How does a small protein grip a surface that mixes acidic side chains with bulky aromatic rings? Carboxylates need hydrogen-bond partners if they are to give up water, rings favor close nonpolar packing, and any exposed backbone has polar groups of its own to satisfy. This is the problem a BrnT family toxin from Coriobacteriales poses for a 94-residue minibinder.

Target sequence: MKEDYEFEWDSEKAKTNSHKHGISFPEAETIWDDPQALEVHLVSDPEDRWAIIGRTAKDCYLTAIFTWRDSRIRIISARKSTKKEIDSYEKYQ

Starting binder: QKELRRFSGKYAPGLHSFLFSIISSIRKRKEEKGEEVNEEEVEDEGVKELVDYLKKRNIYVTAEDLEKYRKRQVGPPEEYRDKVMEKLIKLLKQ

Predicted starting complex, target first:
Amino acid sequence: MKEDYEFEWDSEKAKTNSHKHGISFPEAETIWDDPQALEVHLVSDPEDRWAIIGRTAKDCYLTAIFTWRDSRIRIISARKSTKKEIDSYEKYQ
Amino acid sequence: QKELRRFSGKYAPGLHSFLFSIISSIRKRKEEKGEEVNEEEVEDEGVKELVDYLKKRNIYVTAEDLEKYRKRQVGPPEEYRDKVMEKLIKLLKQ
């Protein structure tokens, strides 16, 4: 009933992601606070998967891969955005 | 203690993907049961589910916010996105 967090993830994946990319999943949550965030639909099968590109609280561009599990955002991976992704973010679409 | 919450951001960058995820889930459940899938019905059900979710949690989203974010998506065909968003905005105004 009460929900303290709207995010979830696999703890082992979070550790691997942090070692590989230097990005924590808690830090990646702040991408969703960016009103200019760009969502990209990636695949539908076996479940919908999305990328979100946005600025964090530290004004760093991050890209997170995620899916919805009921009403929670499940973060699958997070990394610094590529230049192409930043260019896409900055284009007015 | 109850508190006002915005959904993952007050301009709802995640709200559109959430809506399409709800619609996708409804479609998949009907397919798994062997039911015929009527896309208009599935879309209507998904929009209603999102509106009920927001009301239950005292989360607010304005039509103006949705319009601003509508253009910040790359994915489902634009005509389809616009149609579903129109349904959502109509229900939010009730």

All structures and binding effects here come from computer modelling, and none is measured. Each trial makes its swaps in the binder and is compared with the baseline, the best design so far.

## Trial 1

What happens with Phe18Met and Phe20Tyr in helix 1, plus Arg72Phe in a loop?

Prediction: Predicted affinity falls, and the baseline stays. Arg72 hydrogen-bonds to the backbone of target Gln36, Glu39 and Tyr89, whereas Phe72 only grazes target Leu38 and Tyr92. Met18 and Tyr20 still rest against target Trp68 and Trp50 respectively, so the loop's lost bonds are the likeliest cost.

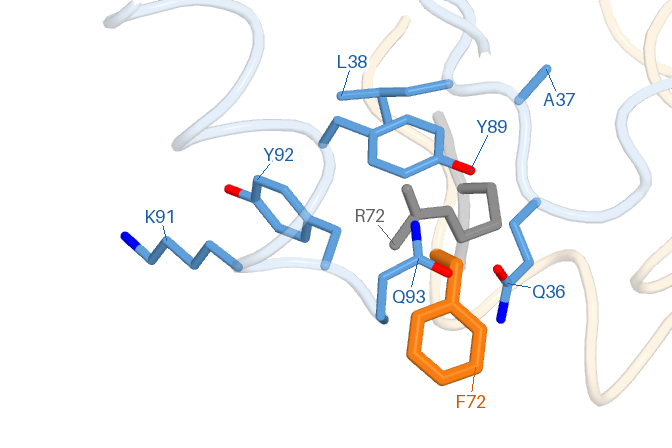
Arg72Phe is shown near target Gln36, Leu38, Tyr89 and Tyr92, with the old side chain gray, the new one orange and target residues blue. Throughout, dashed lines are the polar contacts of just the one model drawn; the discussion ignores those that don't recur across predictions.

## Trial 2

How does the binder fare with Phe7Leu in a loop and Tyr11Lys and Ser17Asp in helix 1?

Prediction: It is predicted to bind far more weakly, and the swaps are dropped. No reliable pose emerges. Ser17 hydrogen-bonds to target Glu39 and Trp68 beside the target's Trp50 and Phe66, so an aspartate would plausibly bury one negative charge next to another.

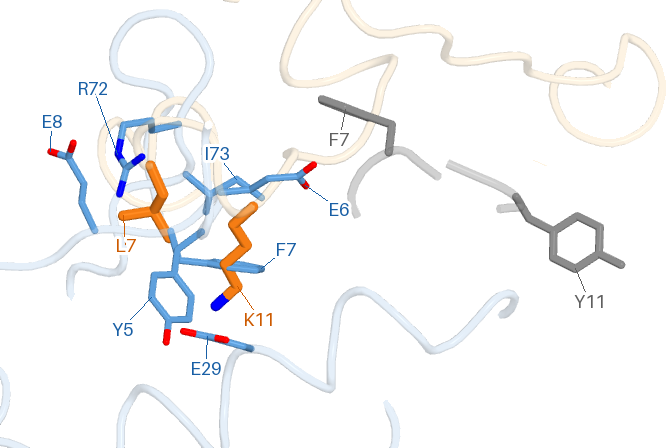
Tyr11Lys and Phe7Leu are laid onto the baseline pose near target Tyr5, Phe7 and Glu29.

## Trial 3

What do Tyr11Ala, Phe18Pro and Ser24Asn, all in helix 1, do?

Prediction: Predicted affinity is much lower, so the baseline holds. Phe18 lies against target Trp68 and Ser71, and Ser24 hydrogen-bonds to target Asp48, but the variant cannot be placed with confidence. Proline lacks the amide hydrogen a helix needs and may distort this stretch, though its effect is not isolated.

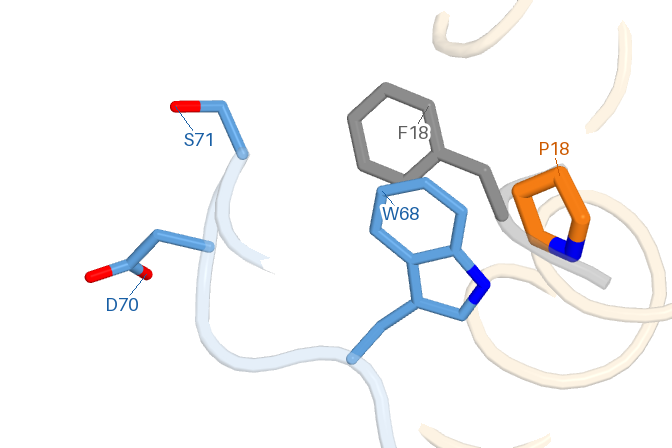
Phe18Pro appears beside target Trp68, Asp70 and Ser71.

## Trial 4

What follows from Tyr11Lys and Phe18Tyr in helix 1?

Prediction: Predicted affinity is about the same, and neither swap is kept. Tyr18 preserves the ring's packing against target Trp68 and Ser71. Where Tyr11 brushes target Pro35, Lys11 meets target Asp4 and Tyr5 and bonds to the latter through its backbone, with no evident net benefit.

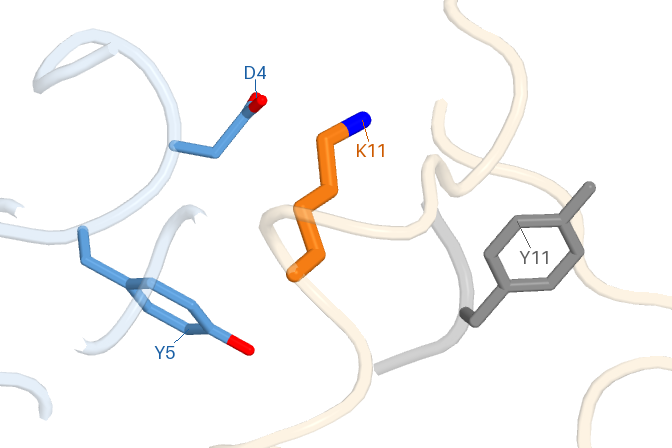
Tyr11Lys is shown by target Asp4 and Tyr5, with the old binder laid onto the new pose.

## Trial 5

How do Lys28Leu in helix 1 and the loop swaps Lys71Pro and Gly75Arg affect binding?

Prediction: The variant greatly underperforms in silico and is set aside. Its pose is uncertain. Leucine cannot reproduce Lys28's side-chain hydrogen bonds to the backbone of target Ser44 and Pro46. Lys71 and Gly75 have little contact, but adding proline and removing glycine could reshape their loop.

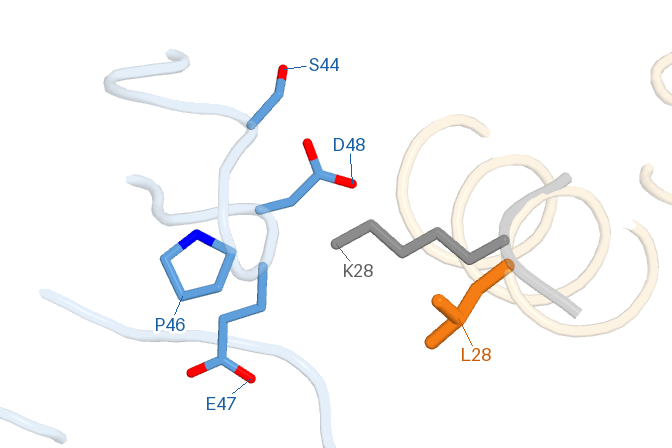
Lys28Leu is laid onto the baseline pose beside target Ser44, Pro46 and Asp48.

## Trial 6

What about Lys28Gly in helix 1 with Tyr53Asn in helix 2?

Prediction: Predicted affinity is lower, leaving the baseline in place. Gly28 gives up the bonds to target Ser44 and Pro46, while Asn53 replaces packing against target Ser71 with a hydrogen bond. Binder Ser17 also loses its backbone bond to target Glu39. New contacts from binder Arg57 and Arg72 apparently fail to compensate.

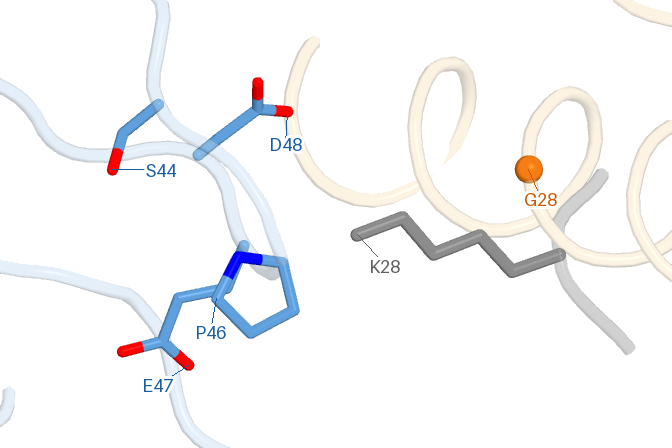
Lys28Gly appears near target Ser44, Pro46 and Asp48.

## Trial 7

What if Tyr53Asn is paired with the loop swap Arg72Val?

Prediction: This pair underperforms in silico and is not kept. Asn53 hardly reaches target Ser71, and Val72 loses arginine's hydrogen bonds, merely skimming target Pro35 and Ala37. The binder shifts, detaching its Tyr69 from target Glu39 and its Val74 from target Val40 and His41. Arg72 may therefore help hold the loop in register.

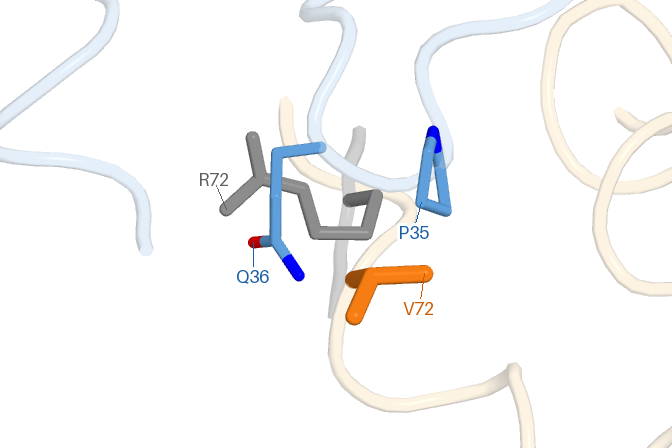
Arg72Val is shown near target Pro35 and Gln36, with the old binder laid onto the new pose.

## Trial 8

What is the effect of Gly14Ser and Lys28Met in helix 1?

Prediction: Predicted affinity falls sharply, and the baseline stands. No dependable pose is found. Gly14 sits close to target Trp32, Glu39 and Trp68, where even a small side chain might crowd the helix. Methionine also lacks Lys28's hydrogen-bonding amine, so either swap could be responsible.

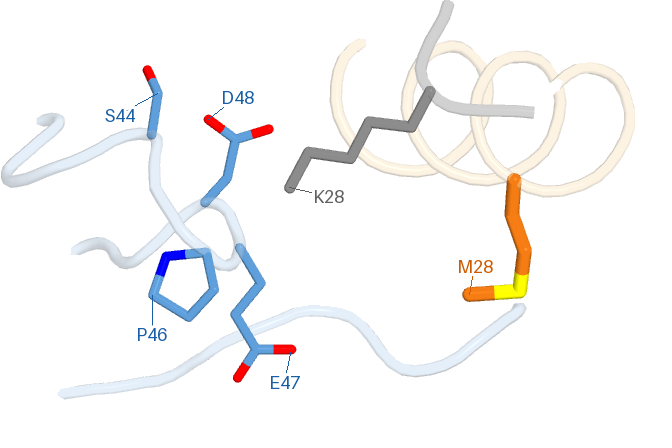
Lys28Met is laid onto the baseline pose near target Ser44, Pro46 and Glu47.

## Trial 9

How do Gly14Phe in helix 1, Tyr69Phe in helix 3 and Arg72Gln in the following loop fare?

Prediction: The variant is predicted to bind much more weakly and is discarded. Without a trustworthy pose, only the old contacts offer clues. Phe14 may collide with the target's tryptophans, Phe69 lacks the hydroxyl that bonds to target Glu39, and Gln72 has less reach than arginine.

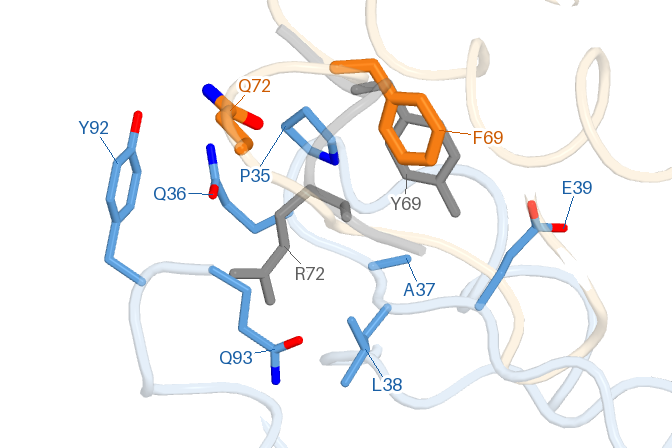
Arg72Gln and Tyr69Phe are laid onto the baseline pose by target Gln36, Glu39 and Tyr92.

## Trial 10

What comes of Phe7Ile in a loop and Lys28Val in helix 1?

Prediction: Predicted affinity is far lower, so neither is retained. The binder's placement is unresolved. Its Phe7 has no lasting target contact to lose, which points tentatively to Val28: valine cannot make lysine's bonds to the target backbone, and its branched side chain suits helices poorly.

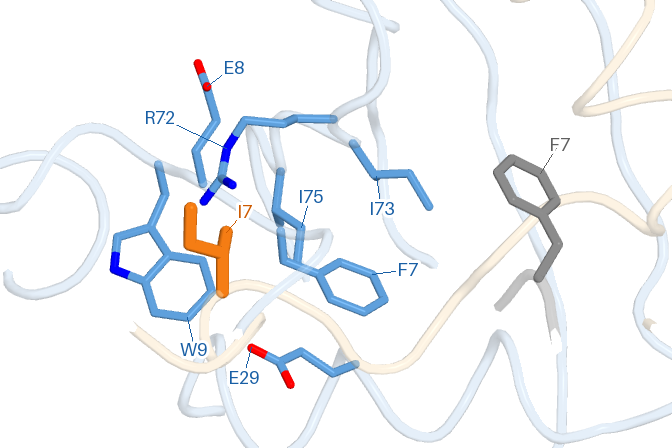
Phe7Ile is laid onto the baseline pose near target Phe7, Trp9 and Glu29.

## Trial 11

What do the loop swaps Ser8Met and Val74Phe do alongside Lys28Met in helix 1?

Prediction: They underperform by a wide margin in silico, and the baseline remains. Val74 pairs its backbone with target Glu39 and His41 and lies against target Val40. In a shifted pose, Phe74 instead meets target Leu38, perhaps because the ring is too bulky for that pairing. Neither methionine makes steady contact.

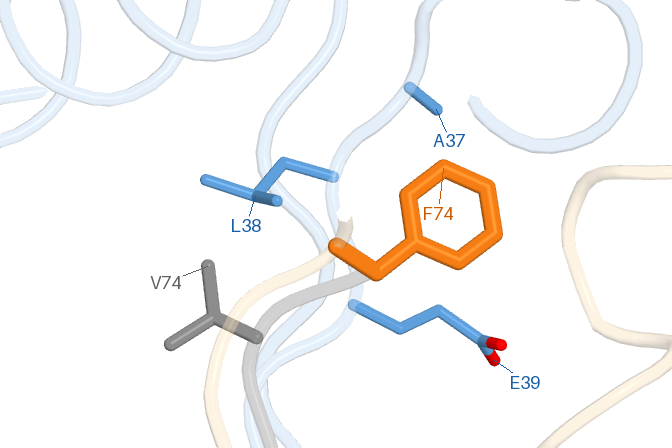
Val74Phe is shown by target Ala37, Leu38 and Glu39, with the old binder laid onto the new pose.

## Trial 12

How does the binder respond to Phe18His in helix 1 and Glu40Asp in helix 2?

Prediction: Predicted affinity rises, and this becomes the baseline. His18 keeps the packing against target Trp68 and Ser71 with a smaller, more polar ring, while position 40 stays off the interface. Binder Tyr11 now meets target Tyr5, and binder Arg57 bonds to the backbone of target Asp4. These additions may explain the gain, but neither swap is tested alone.

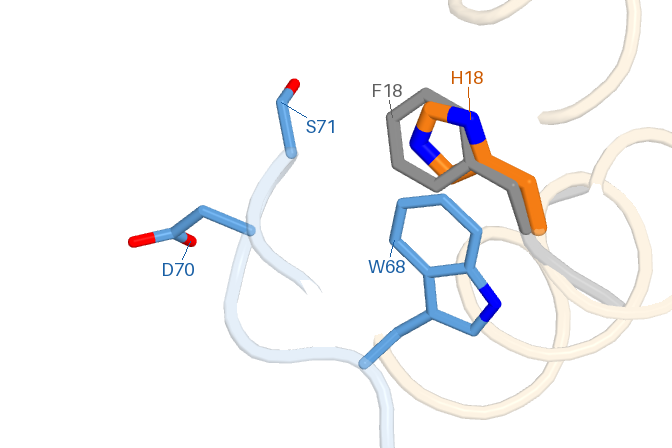
Phe18His appears beside target Trp68, Asp70 and Ser71.

## Trial 13

What happens with Pro13Ile in helix 1, Tyr69Arg in helix 3 and Lys93Glu in helix 4?

Prediction: The variant is predicted to bind more tightly, and all three swaps carry forward. Pro13 touches target Trp32 and Ala37, whereas Ile13 spreads along target Trp32 through Pro35. Tyr69 only brushes target Pro35 in the baseline, but Arg69 hydrogen-bonds to the backbone of target Pro35 and Ala37, a natural role for a long hydrogen-bond donor. Position 93 makes no steady contact. Elsewhere, binder Lys10 gains contact with target Tyr5.

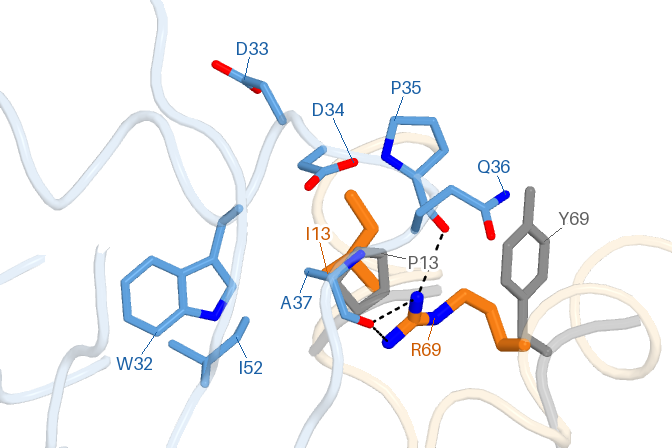
Pro13Ile and Tyr69Arg are shown along target Trp32 through Ala37.

## Trial 14

What do Ile13Pro in helix 1 and Arg69Tyr in helix 3 do while binder Glu93 stays?

Prediction: Predicted affinity falls steeply, so the baseline is kept. Pro13 returns to target Trp32 and Ala37, and Tyr69 loses the backbone bonds that arginine makes. This suggests that Ile13 and Arg69, rather than Glu93, account for the previous gain, although their separate shares remain unknown.

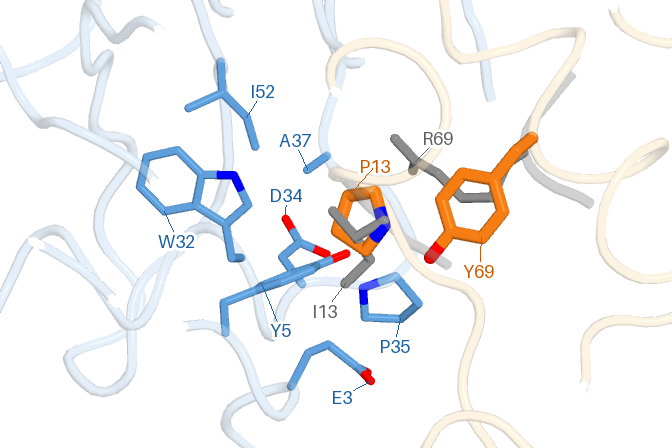
Ile13Pro and Arg69Tyr appear near target Trp32, Pro35 and Ala37.

## Trial 15

How do the loop swaps Phe7His and Pro76Ala fare with Leu15Lys in helix 1?

Prediction: Predicted affinity is much lower, and the swaps are dropped. In this baseline, binder Phe7 lies along target Met1 through Asp4, while His7 scarcely reaches target Glu3. Ala76 loses a faint contact with target Trp50. Lys15 bonds to target Tyr5, but binder Lys10 lets go of target Asp4 and Tyr5, so one new bond seems to come with a looser fit around it.

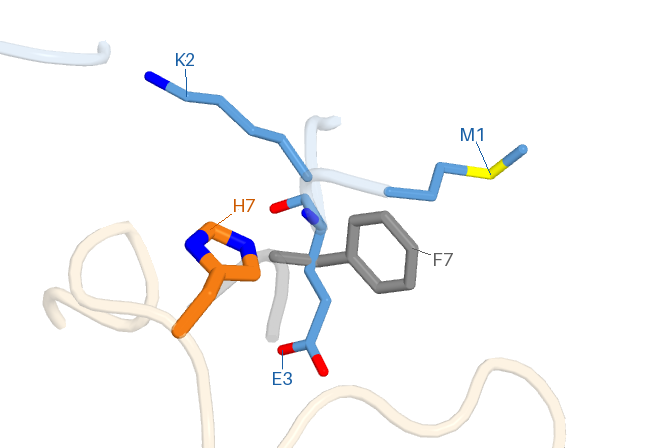
Phe7His is shown by target Met1, Lys2 and Glu3, with the old binder laid onto the new pose.

## Trial 16

What follows from Ile13Val and Ser17Gly in helix 1, with Tyr53Gly in helix 2?

Prediction: The design strongly underperforms in silico and is set aside. Val13 reaches only target Trp32. Gly17 loses serine's hydrogen bonds to target Glu39 and Trp68, and Gly53 leaves target Ser71. The pose shifts, and although binder Gly14 picks up backbone bonds to serine's former partners, these apparently cannot replace the trimmed side chains.

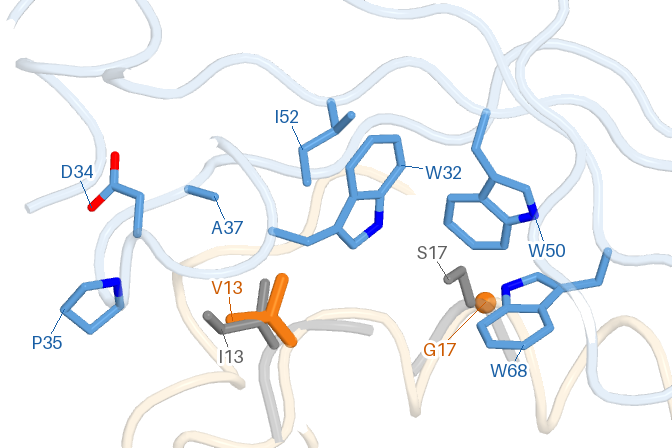
Ile13Val and Ser17Gly appear among target Trp32, Trp50 and Trp68.

## Trial 17

What is the effect of Lys71Leu, Val74Ile and Gly75Met, all in one loop?

Prediction: The binder is predicted to bind more weakly, and the baseline holds. Leu71 remains peripheral, Ile74 keeps valine's packing and backbone pairing, and Met75 adds packing against target His41. These local contacts do not explain the decline. It may reflect losses elsewhere, including bonds from binder Ser21 to target Trp50 and from binder Lys28 to target Ser44.

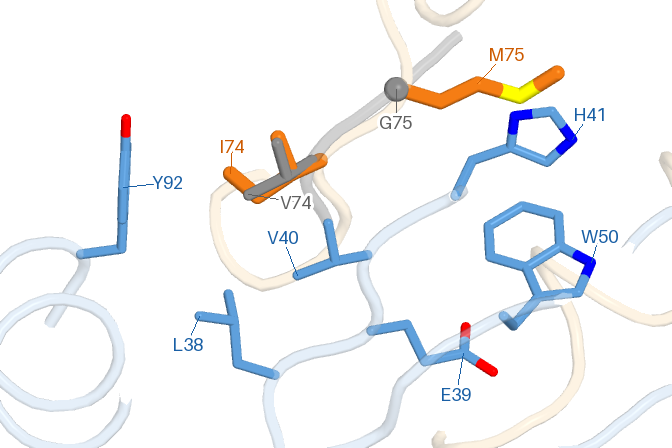
Val74Ile and Gly75Met are shown beside target Leu38, Val40, His41 and Tyr92.

## Trial 18

What comes of Phe7Leu in a loop with Tyr53Phe and Lys56Glu in helix 2?

Prediction: The variant outperforms the baseline in silico and replaces it. Phe53 keeps the packing against target Ser71 and adds target Tyr5, a plausible partner for a less polar ring. Leu7 releases the target's N-terminus, and position 56 stays out of contact. Binder Lys10 trades target Tyr5 for new contacts with target Asp4 and Phe7, while binder Tyr11 gains target Glu3. No single swap can be credited.

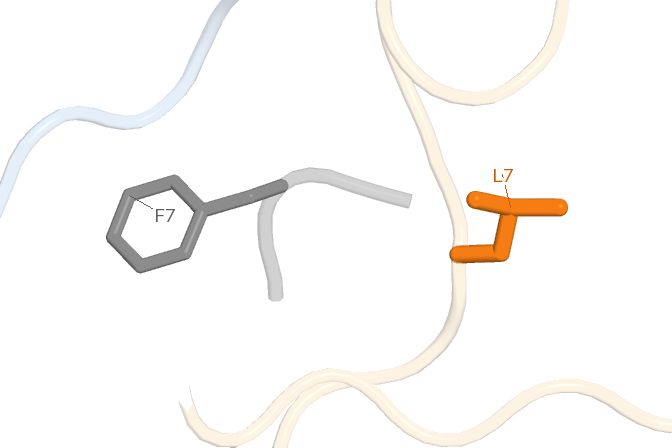
Phe7Leu is shown with the old binder laid onto the new pose and no target residue close enough to draw.

## What the target wants

The best design comes from trial 18, and its predicted affinity is far higher than that of the starting binder. It carries Phe7Leu, Pro13Ile, Phe18His, Glu40Asp, Tyr53Phe, Lys56Glu, Tyr69Arg and Lys93Glu.

Final binder: QKELRRLSGKYAIGLHSHLFSIISSIRKRKEEKGEEVNEDEVEDEGVKELVDFLKERNIYVTAEDLEKRRKRQVGPPEEYRDKVMEKLIKLLEQ

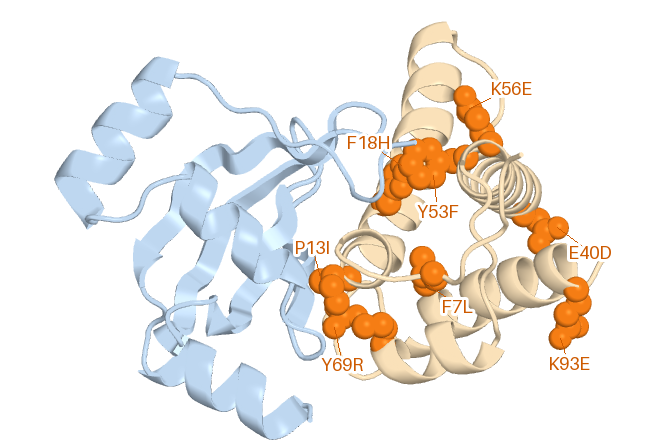
The final complex shows the target in pale blue and the binder in pale orange, with side chains that differ from the start as orange spheres.

The predictions favor a first helix fitted closely to the target's aromatic face. That means glycine at binder position 14 and a small, neutral hydrogen-bonding residue at 17, where serine meets target Glu39 and Trp68. Larger side chains pack around this center: binder Ile13 against target Trp32 and Pro35, binder Phe20 against target Trp50, and the rings of binder His18 and Phe53 against target Tyr5 and Ser71. Polar groups serve the acidic margins, with binder Lys10 forming a salt bridge to target Asp33 and binder Ser24 bonding to target Asp48.

They also favor engaging the target's backbone. Arginines at binder positions 69 and 72 supply long hydrogen-bond donors, while compact Val74 pairs backbone to backbone with target Glu39 and His41. The changed binder positions 7, 40, 56 and 93 make no steady contact and may simply be passengers.

The predictions disfavor designs with added bulk at binder position 14, aspartate or glycine at 17, proline at 18, phenylalanine at 74, or a replacement for Arg72. Every variant that replaces Lys28 also underperforms in silico, although that lysine is not among the final design's main contacts. Because the swaps always come in groups, each of these single-position preferences is an inference.